Researcher: The target is a Sel1 repeat family protein from Gammaproteobacteria: MNQLNNTFSTWLHIAMLVTVSLSFTACVTTSPKMAEELQLGKRNFEAGYYKRAFQTLLPLAAAGKAEAEYAVGYMYYYGYGVAQDTDTGRFWINKAAEQKYPPAIKALQLMDQQANPAYRAKQQMELITPGVT

The starting binder is a nanobody: QVQLQESGGGLVQAGGSLRLSCAASGSIFRAIRMGWYRQAPGKQRELVAAITNNGSTNYANSVKGRFTISRDNAANTVYLQMNSLKPEDTAVYYCNVRKLKPFGEPKDYWGQGTQVTVSS

The two are predicted to dock like this:
């Protein structure tokens, strides 16, 4: 959602700057509005308004905000504000961990040790044959 | 915050049984993992048994078939039933609870430990 709006704004400027650079892409940064929405989602979650929290946090997660990706992953994993779906929960937590978000890295470590032996076997295979996959 | 208190340790003869309990002062509902660890004199602490919030269990090979972990969410308690005890099981047993948080680092809570001594 937010990426599409930023991309749309970038397209309006492309016609004017064709001679200067390859392309303009919207930088993924925390805008004042994005930071406000993150705090709103957090406050709603802490107050028990889980559907509202999910509706606020999901667009931020889709825009790549690691804290929101982790929170949405947690909410899917336990069924807060959305029907429980542990696979979708792991997907979102993995996205946050790929951005080096420490809570997500730790959460994956705990889940892989206990919840998914196949995932641990895949990780071990990647350690043995790095760069092949 | 979660505070953990172990009980049920003591002296038992080889072949005997003990049941350890770990009472939590806070909710253990949705803890991602609960477990029992032990540390014998001169050894490093090792995992004995773990149970996840979906009920999956994991046991150290040395205790498999003899020990059973269970949880009672209404009582905020996790248990370790120890049967067919051996002198090698002599250790301090620690309860552990791990909780994920939606905003912040996972939390790792430990009890103070309870002594189990198995005489030959």
């Amino acid at each position: 959602m937010n990426q599409l709006n930023n991309t749309f704004s970038t397209w309006l400027h492309i016609a004017m700057l064709v001679t200067v650079s390859l392309s303009f892409t919207a930088c993924v940064t925390t805008s004042p509005k994005m930071a406000e929405e993150l705090q709103l989602g957090k406050r709603n979650f802490e107050a028990g308004y889980y559907k509202r929290a999910f509706q606020t946090l999901l667009p931020l997660a889709a825009a790549g905000k690691a804290e929101a990706e982790y929170a949405v992953g947690y909410m899917y994993y336990y069924g807060y504000g959305v029907a429980q779906d542990t696979d979708t929960g792991r997907f979102w937590i993995n996205k946050a961990a790929e951005q080096k978000y420490p809570p997500a890295i730790k959460a994956l470590q705990l889940m892989d040790q206990q919840a998914n032996p196949a995932y641990r076997a895949k990780q071990q295979m990647e350690l043995i044959t790095p760069g092949v996959t | 915050q979660v505070q953990l208190q172990e009980s049920g340790g003591g002296l038992v003869q080889a072949g005997g049984s003990l049941r350890l309990s770990c009472a939590a002062s806070g909710s253990i509902f949705r803890a991602i993992r609960m477990g029992w660890y032990r540390q014998a004199p001169g050894k490093q602490r090792e995992l004995v048994a773990a149970i996840t919030n979906n009920g999956s269990t994991n046991y150290a090979n040395s205790v498999k078939g003899r020990f059973t972990i269970s949880r009672d969410n209404a009582a905020n308690t996790v248990y370790l039933q120890m049967n067919s005890l051996k002198p090698e099981d002599t250790a301090v047993y620690y309860c552990n609870v791990r909780k994920l948080k939606p905003f912040g680092e996972p939390k790792d809570y430990w009890g103070q430990g309870t002594q189990v001594t198995v005489s030959s």

How does it sit?

Modeller: Numbering each chain sequentially, CDR3 residues 100 to 103 lie against target helices carrying Phe45, Tyr70 and Tyr74. CDR1 meets target Tyr77 and Tyr78, and CDR2 touches target Gln114. All structures and outcomes here are computed, with no experimental check.

Researcher: Does Arg30Val + Phe103Leu increase binding, decrease it or leave it unchanged?

Modeller: The prediction is a large decrease. Arg30 in CDR1 hydrogen-bonds to target Tyr78, while Phe103 in CDR3 rests against target Lys42, Phe45 and Ala71. With both shortened, no reliable pose emerges, and their effects cannot be separated.

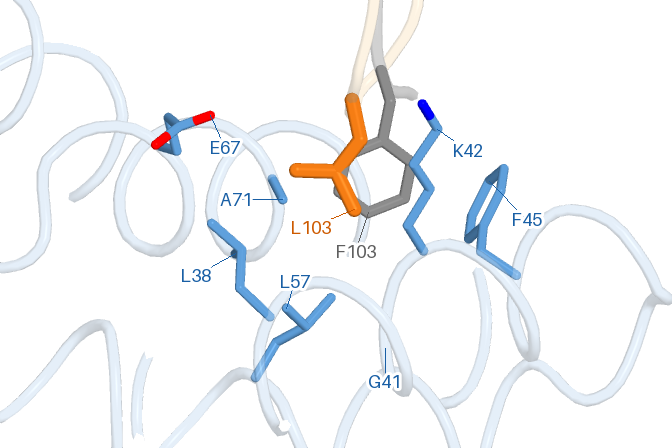
Phe103Leu near target Lys42, Phe45 and Ala71, with the old side chain gray, the new one orange and target residues blue. The close-ups each come from a single predicted structure, whose polar contacts are dashed; the discussion ignores those that don't recur across predictions.

Researcher: Would Phe103Leu + Glu105Phe leave binding unaffected?

Modeller: No, predicted binding drops sharply. Glu105 in CDR3 lies against target Pro103, and with a ring there the placement is again uncertain. The shared Phe103Leu is a suspect, though it is not isolated.

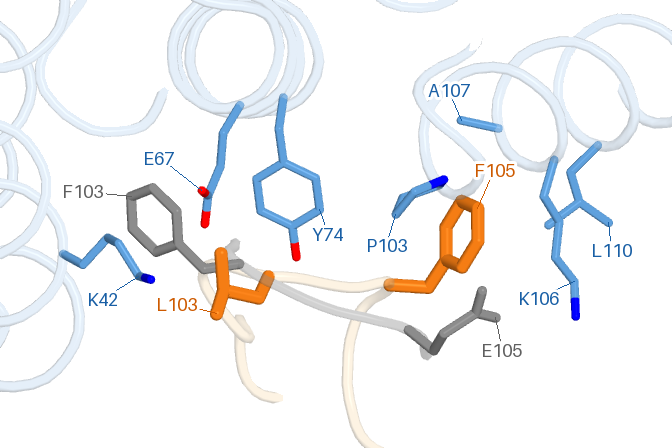
Phe103Leu + Glu105Phe near target Lys42, Tyr74 and Pro103.

Researcher: Is Thr52Ser + Asn53Asp a better, worse or equivalent binder?

Modeller: Better, as modelled. The pose shifts, and CDR2 position 52 trades packing on target Gln114 for a hydrogen bond to the backbone of target Leu110. Asn53 only grazed target Tyr78, whereas Asp53 packs against and hydrogen-bonds to target Tyr77, whose hydroxyl suits a carboxylate. Both edits enter the working design.

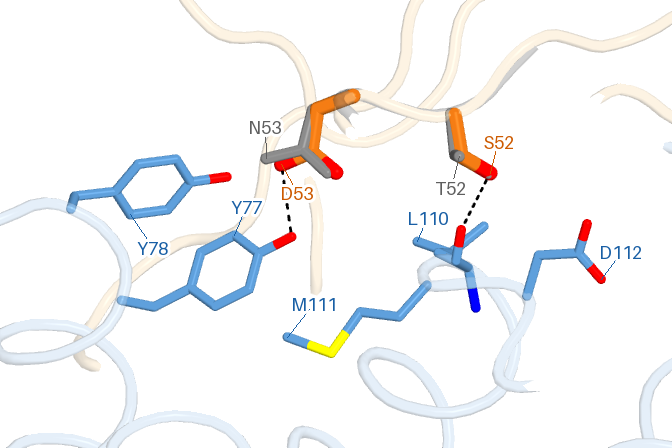
Thr52Ser + Asn53Asp near target Tyr77 and Leu110, with the old binder laid onto the new pose.

Researcher: Does Ile32Pro make it stickier?

Modeller: No, it is predicted to be much less sticky. Ile32 in CDR1 nestles among target Tyr77, Leu110 and Met111. Proline only brushes target Tyr78 and Leu110 in a shifted pose, probably lacking the reach to cover this hydrophobic patch.

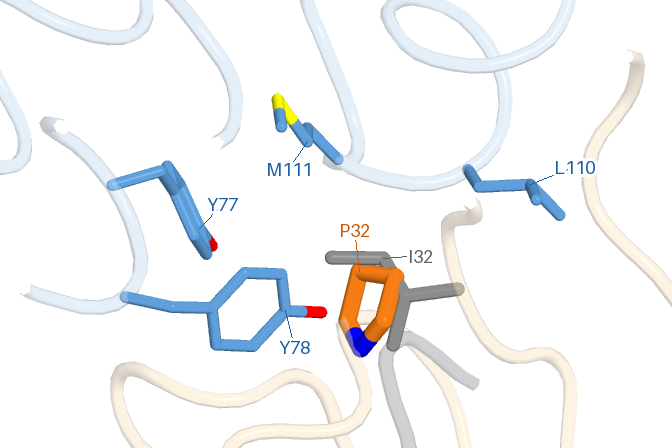
Ile32Pro near target Tyr77, Leu110 and Met111.

Researcher: Does Ser52Thr + Asp53Ser exceed, retain or fall short of the working design's binding?

Modeller: It falls short in the prediction. Thr52 returns to target Gln114, and Ser53 scarcely touches the target. The hydrogen bonds to target Leu110 and Tyr77 both disappear, plausibly explaining the decline.

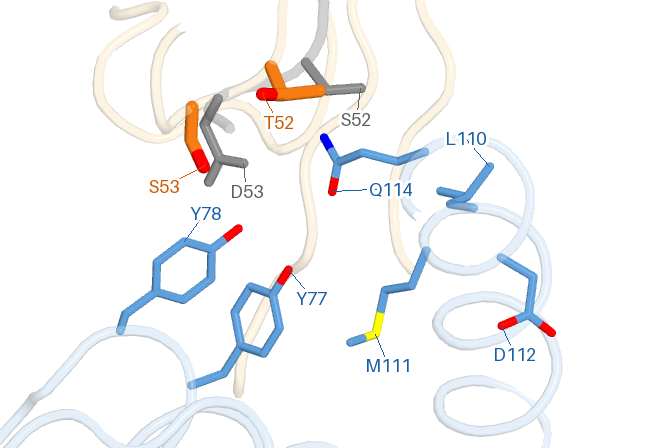
Ser52Thr + Asp53Ser near target Tyr77, Leu110 and Gln114.

Researcher: How would you classify Ser56Tyr + Leu100Val?

Modeller: Computed binding is greatly decreased. CDR2 position 56 has no stable contact either way. Leu100 spans target Tyr74, Tyr78 and Ala107, but the shorter valine keeps only Tyr74, adding a backbone hydrogen bond. The pose shifts, and binder Ile32 and Asp53 lose interactions with target Tyr77. Valine seems the likelier cause.

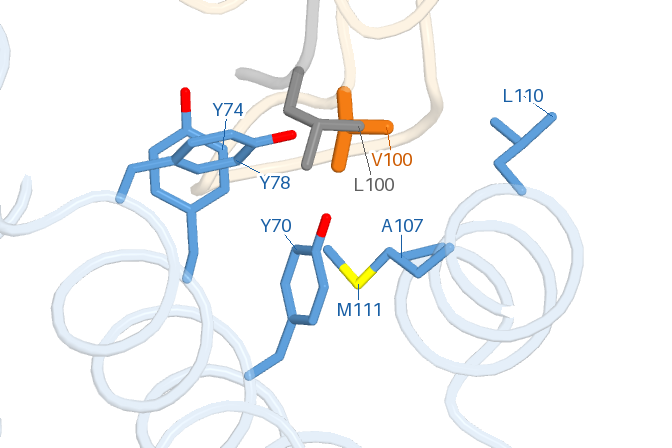
Leu100Val near target Tyr74, Tyr78 and Ala107.

Researcher: Is binding indifferent to Asn54Tyr + Pro106Lys?

Modeller: No, it is expected to fall steeply. The nanobody docks differently, with CDR2 position 54 moving from a faint touch on target Met111 to a hydrogen bond with target Gln109. In CDR3, Pro106 packs against target Lys106 and Leu110, but lysine finds no lasting partner, perhaps through charge repulsion or lost loop rigidity.

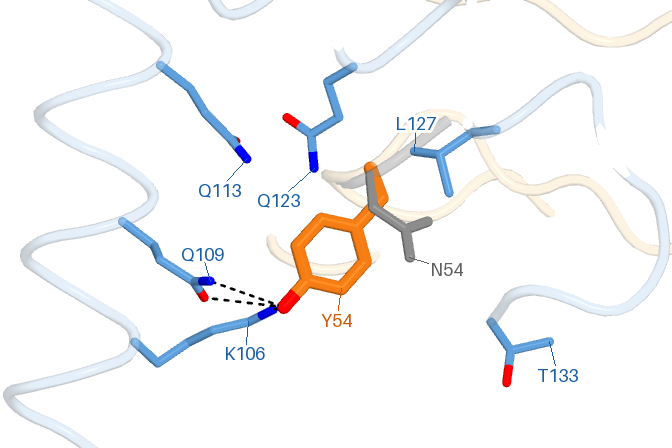
Asn54Tyr near target Lys106 and Gln109, with the old binder laid onto the new pose.

Researcher: How does Leu100Phe + Phe103Leu rate as a binder?

Modeller: Far worse, by prediction, with no dependable pose. Leu100's contacts with target Tyr74 and Tyr78 and Phe103's around target Phe45 give way to uncertainty. Swapping the side chains preserves hydrophobicity, so shape probably matters.

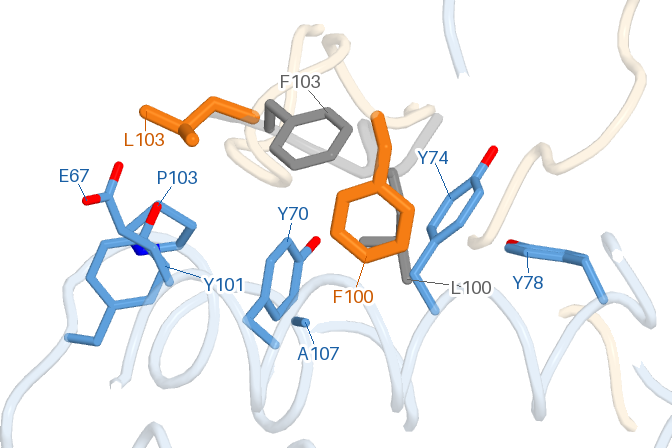
Leu100Phe + Phe103Leu near target Tyr70, Tyr74 and Tyr78, with the variant laid onto the earlier pose.

Researcher: Is Arg98Asp stickier?

Modeller: Yes, it is modelled as stickier. This CDR3 position still packs against target Leu110, and the reversed charge adds a salt bridge to target Lys122, a likely source of the gain. The shifted pose also pairs framework Arg45 with target Glu126, though it puts binder Arg33 near the like-charged target Lys122. Asp98 joins the working design.

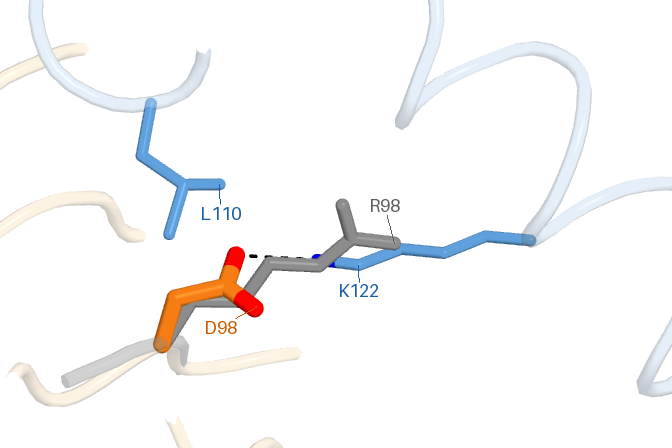
Arg98Asp near target Leu110 and Lys122, with the old binder laid onto the new pose.

Researcher: Does Phe103Tyr exceed, retain or fall short of that binding?

Modeller: It roughly retains the predicted binding. Tyrosine keeps target Lys42 and Ala71 and hydrogen-bonds to the Lys42 backbone, perhaps offsetting lost packing on target Phe45 and Leu57. Binder Arg45's salt bridge also goes, so it appears dispensable. The working design keeps Phe103.

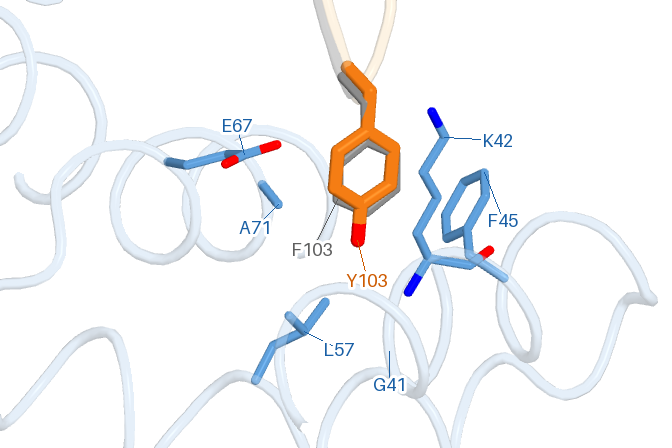
Phe103Tyr near target Lys42, Phe45, Leu57 and Ala71.

Researcher: Which way does Arg33Gln + Phe103Ser move binding?

Modeller: Down, by a large computed margin. In CDR1, Arg33 contacts target Gln113 and Tyr119, while glutamine hydrogen-bonds to target Arg120 in a shifted pose. Ser103 leaves the pocket around target Phe45, consistent with a need for an aromatic ring, although both edits may contribute.

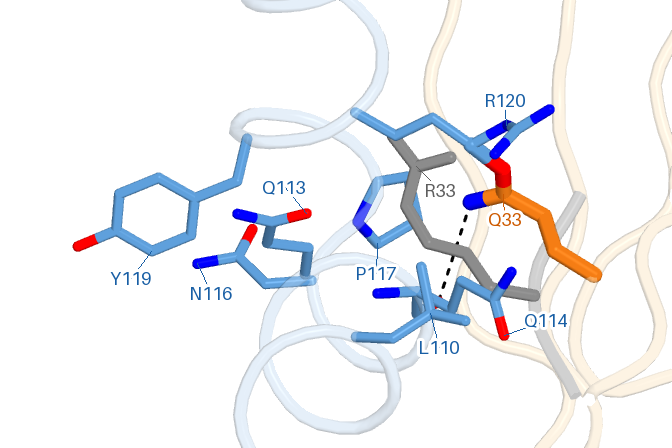
Arg33Gln near target Gln113, Tyr119 and Arg120.

Researcher: Would Arg33Ser + Lys107Glu leave binding as it is?

Modeller: No, predicted binding rises. Ser33 gives up target Tyr119, packs against target Leu110 and hydrogen-bonds to target Gln113, with no positive charge left to oppose target Lys122. Binder Ser52 now engages target Met111. CDR3 position 107 has no persistent contact before or after, though a longer-range charge effect is possible. Both edits are carried forward.

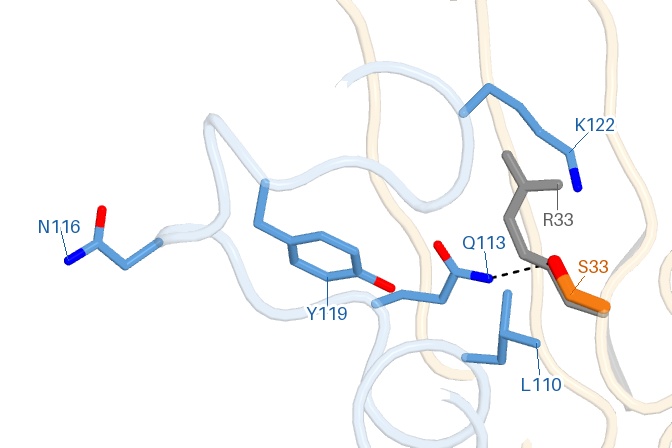
Arg33Ser near target Leu110, Gln113 and Lys122.

Researcher: Is Lys101Pro better, worse or equivalent?

Modeller: Much worse, as computed. The CDR3 backbone hydrogen bond to target Tyr70 survives, so local contacts do not explain it. Elsewhere, binder Arg30 loses a hydrogen bond to target Tyr78, and binder Asn58 leaves target Gln113. Proline may strain the loop.

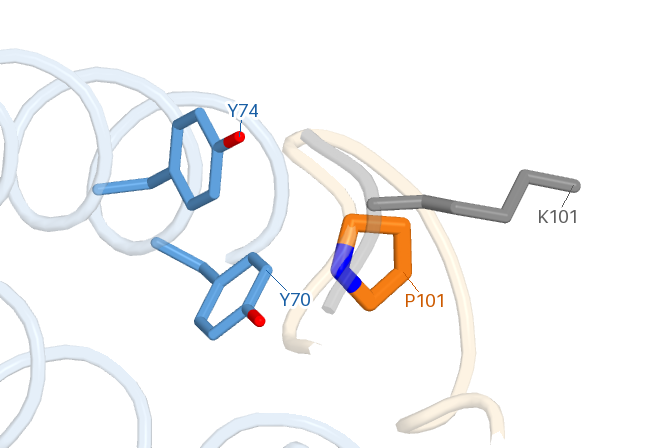
Lys101Pro near target Tyr70 and Tyr74.

Researcher: Does Ile51His + Asp98Trp add stickiness?

Modeller: No, expected stickiness is far lower. CDR2 position 51 stays marginal. Trp98 adds contacts with target Met111 and Gln114 but forfeits the salt bridge to target Lys122. Its bulk may drive the shift that pulls binder Ile32 off target Tyr77 and Leu110.

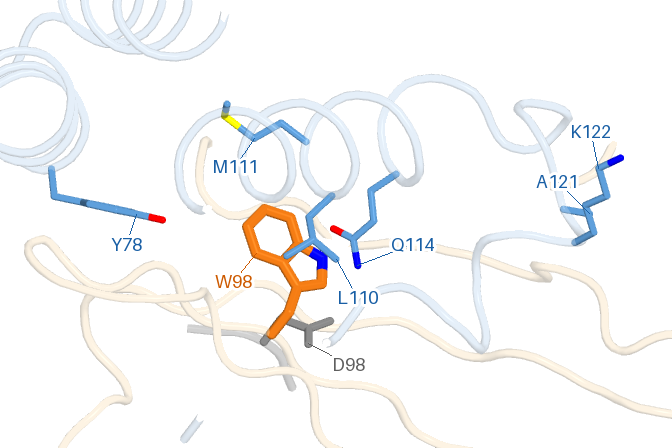
Asp98Trp near target Leu110, Met111, Gln114 and Lys122.

Researcher: Does Asp53Gln match the working design, exceed it or fall short?

Modeller: It is predicted to fall short. The longer, neutral glutamine loses the hydrogen bond and packing with target Tyr77, merely skimming it. This single edit supports a contribution from Asp53 itself.

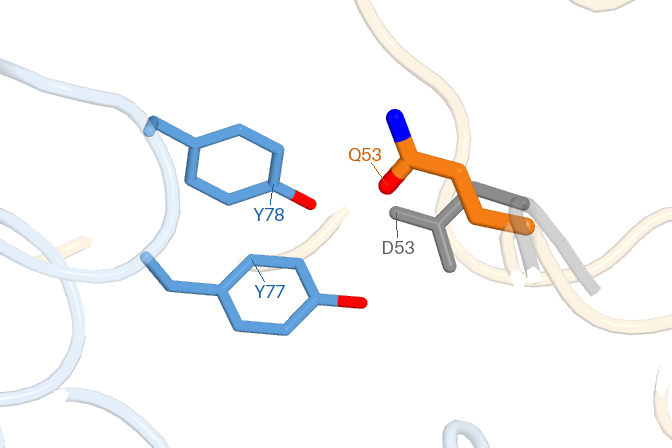
Asp53Gln near target Tyr77 and Tyr78.

Researcher: How would you classify Arg30Met + Asn58Lys?

Modeller: Modelled binding is about unchanged. In a shifted pose, Met30 loses the hydrogen bonds to target Tyr78 but packs against it and target Tyr80, so a long hydrophobic chain may suffice. In CDR2, Lys58 touches target Gln113 as asparagine does. Neither edit is kept.

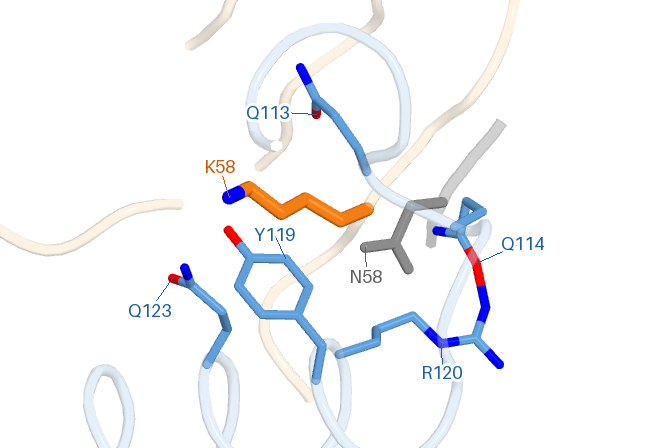
Asn58Lys near target Gln113, Tyr119 and Arg120.

Researcher: Would binding be unaffected by Ser52Asp + Asp108Trp?

Modeller: No, the prediction is a steep drop. Asp52 loses serine's hydrogen bond to the backbone of target Met111, perhaps because a carboxylate cannot donate one. CDR3 position 108 moves from grazing target Lys122 to packing against target Gln123 and Leu127, while binder Ser33 and Asn58 lose packing as the pose shifts.

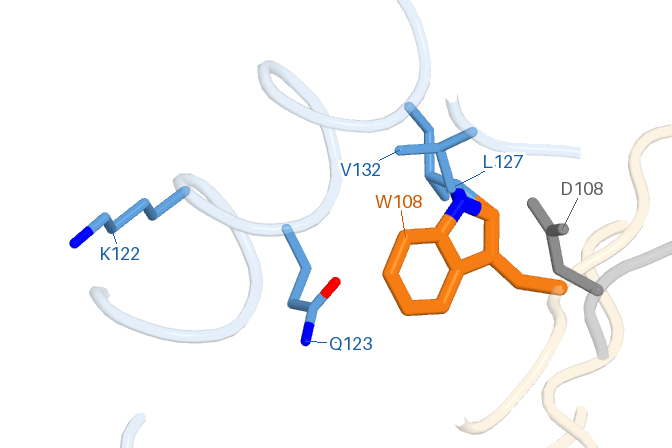
Asp108Trp near target Lys122, Gln123 and Leu127.

Researcher: Which design comes out best overall?

Modeller: The one carrying Arg33Ser + Thr52Ser + Asn53Asp + Arg98Asp + Lys107Glu. It is predicted to bind far better than the start, with a confidently modelled interface.

Its sequence is: QVQLQESGGGLVQAGGSLRLSCAASGSIFRAISMGWYRQAPGKQRELVAAISDNGSTNYANSVKGRFTISRDNAANTVYLQMNSLKPEDTAVYYCNVDKLKPFGEPEDYWGQGTQVTVSS

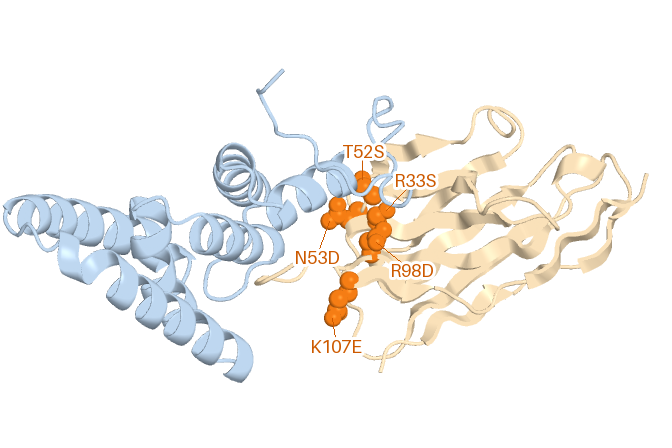
The final complex, with the target pale blue, the binder pale orange and side chains that differ from the start as orange spheres.

Researcher: What does this target want from a binder?

Modeller: The predictions favor hydrophobic side chains of the right shape: an aromatic ring at 103 in the pocket by target Phe45, Leu100 against target Tyr74 and Tyr78, and Ile32 over target Tyr77, Leu110 and Met111. Around these, they favor Asp53 for target Tyr77, Asp98 for target Lys122, and small serines at 33 and 52 beside target residues 110 to 113, though the serines' gains come only in paired edits. They disfavor proline at 32 or 101 and, less certainly, positive charge facing target Lys122, bulk at 98 and shorter side chains at 100 or 103.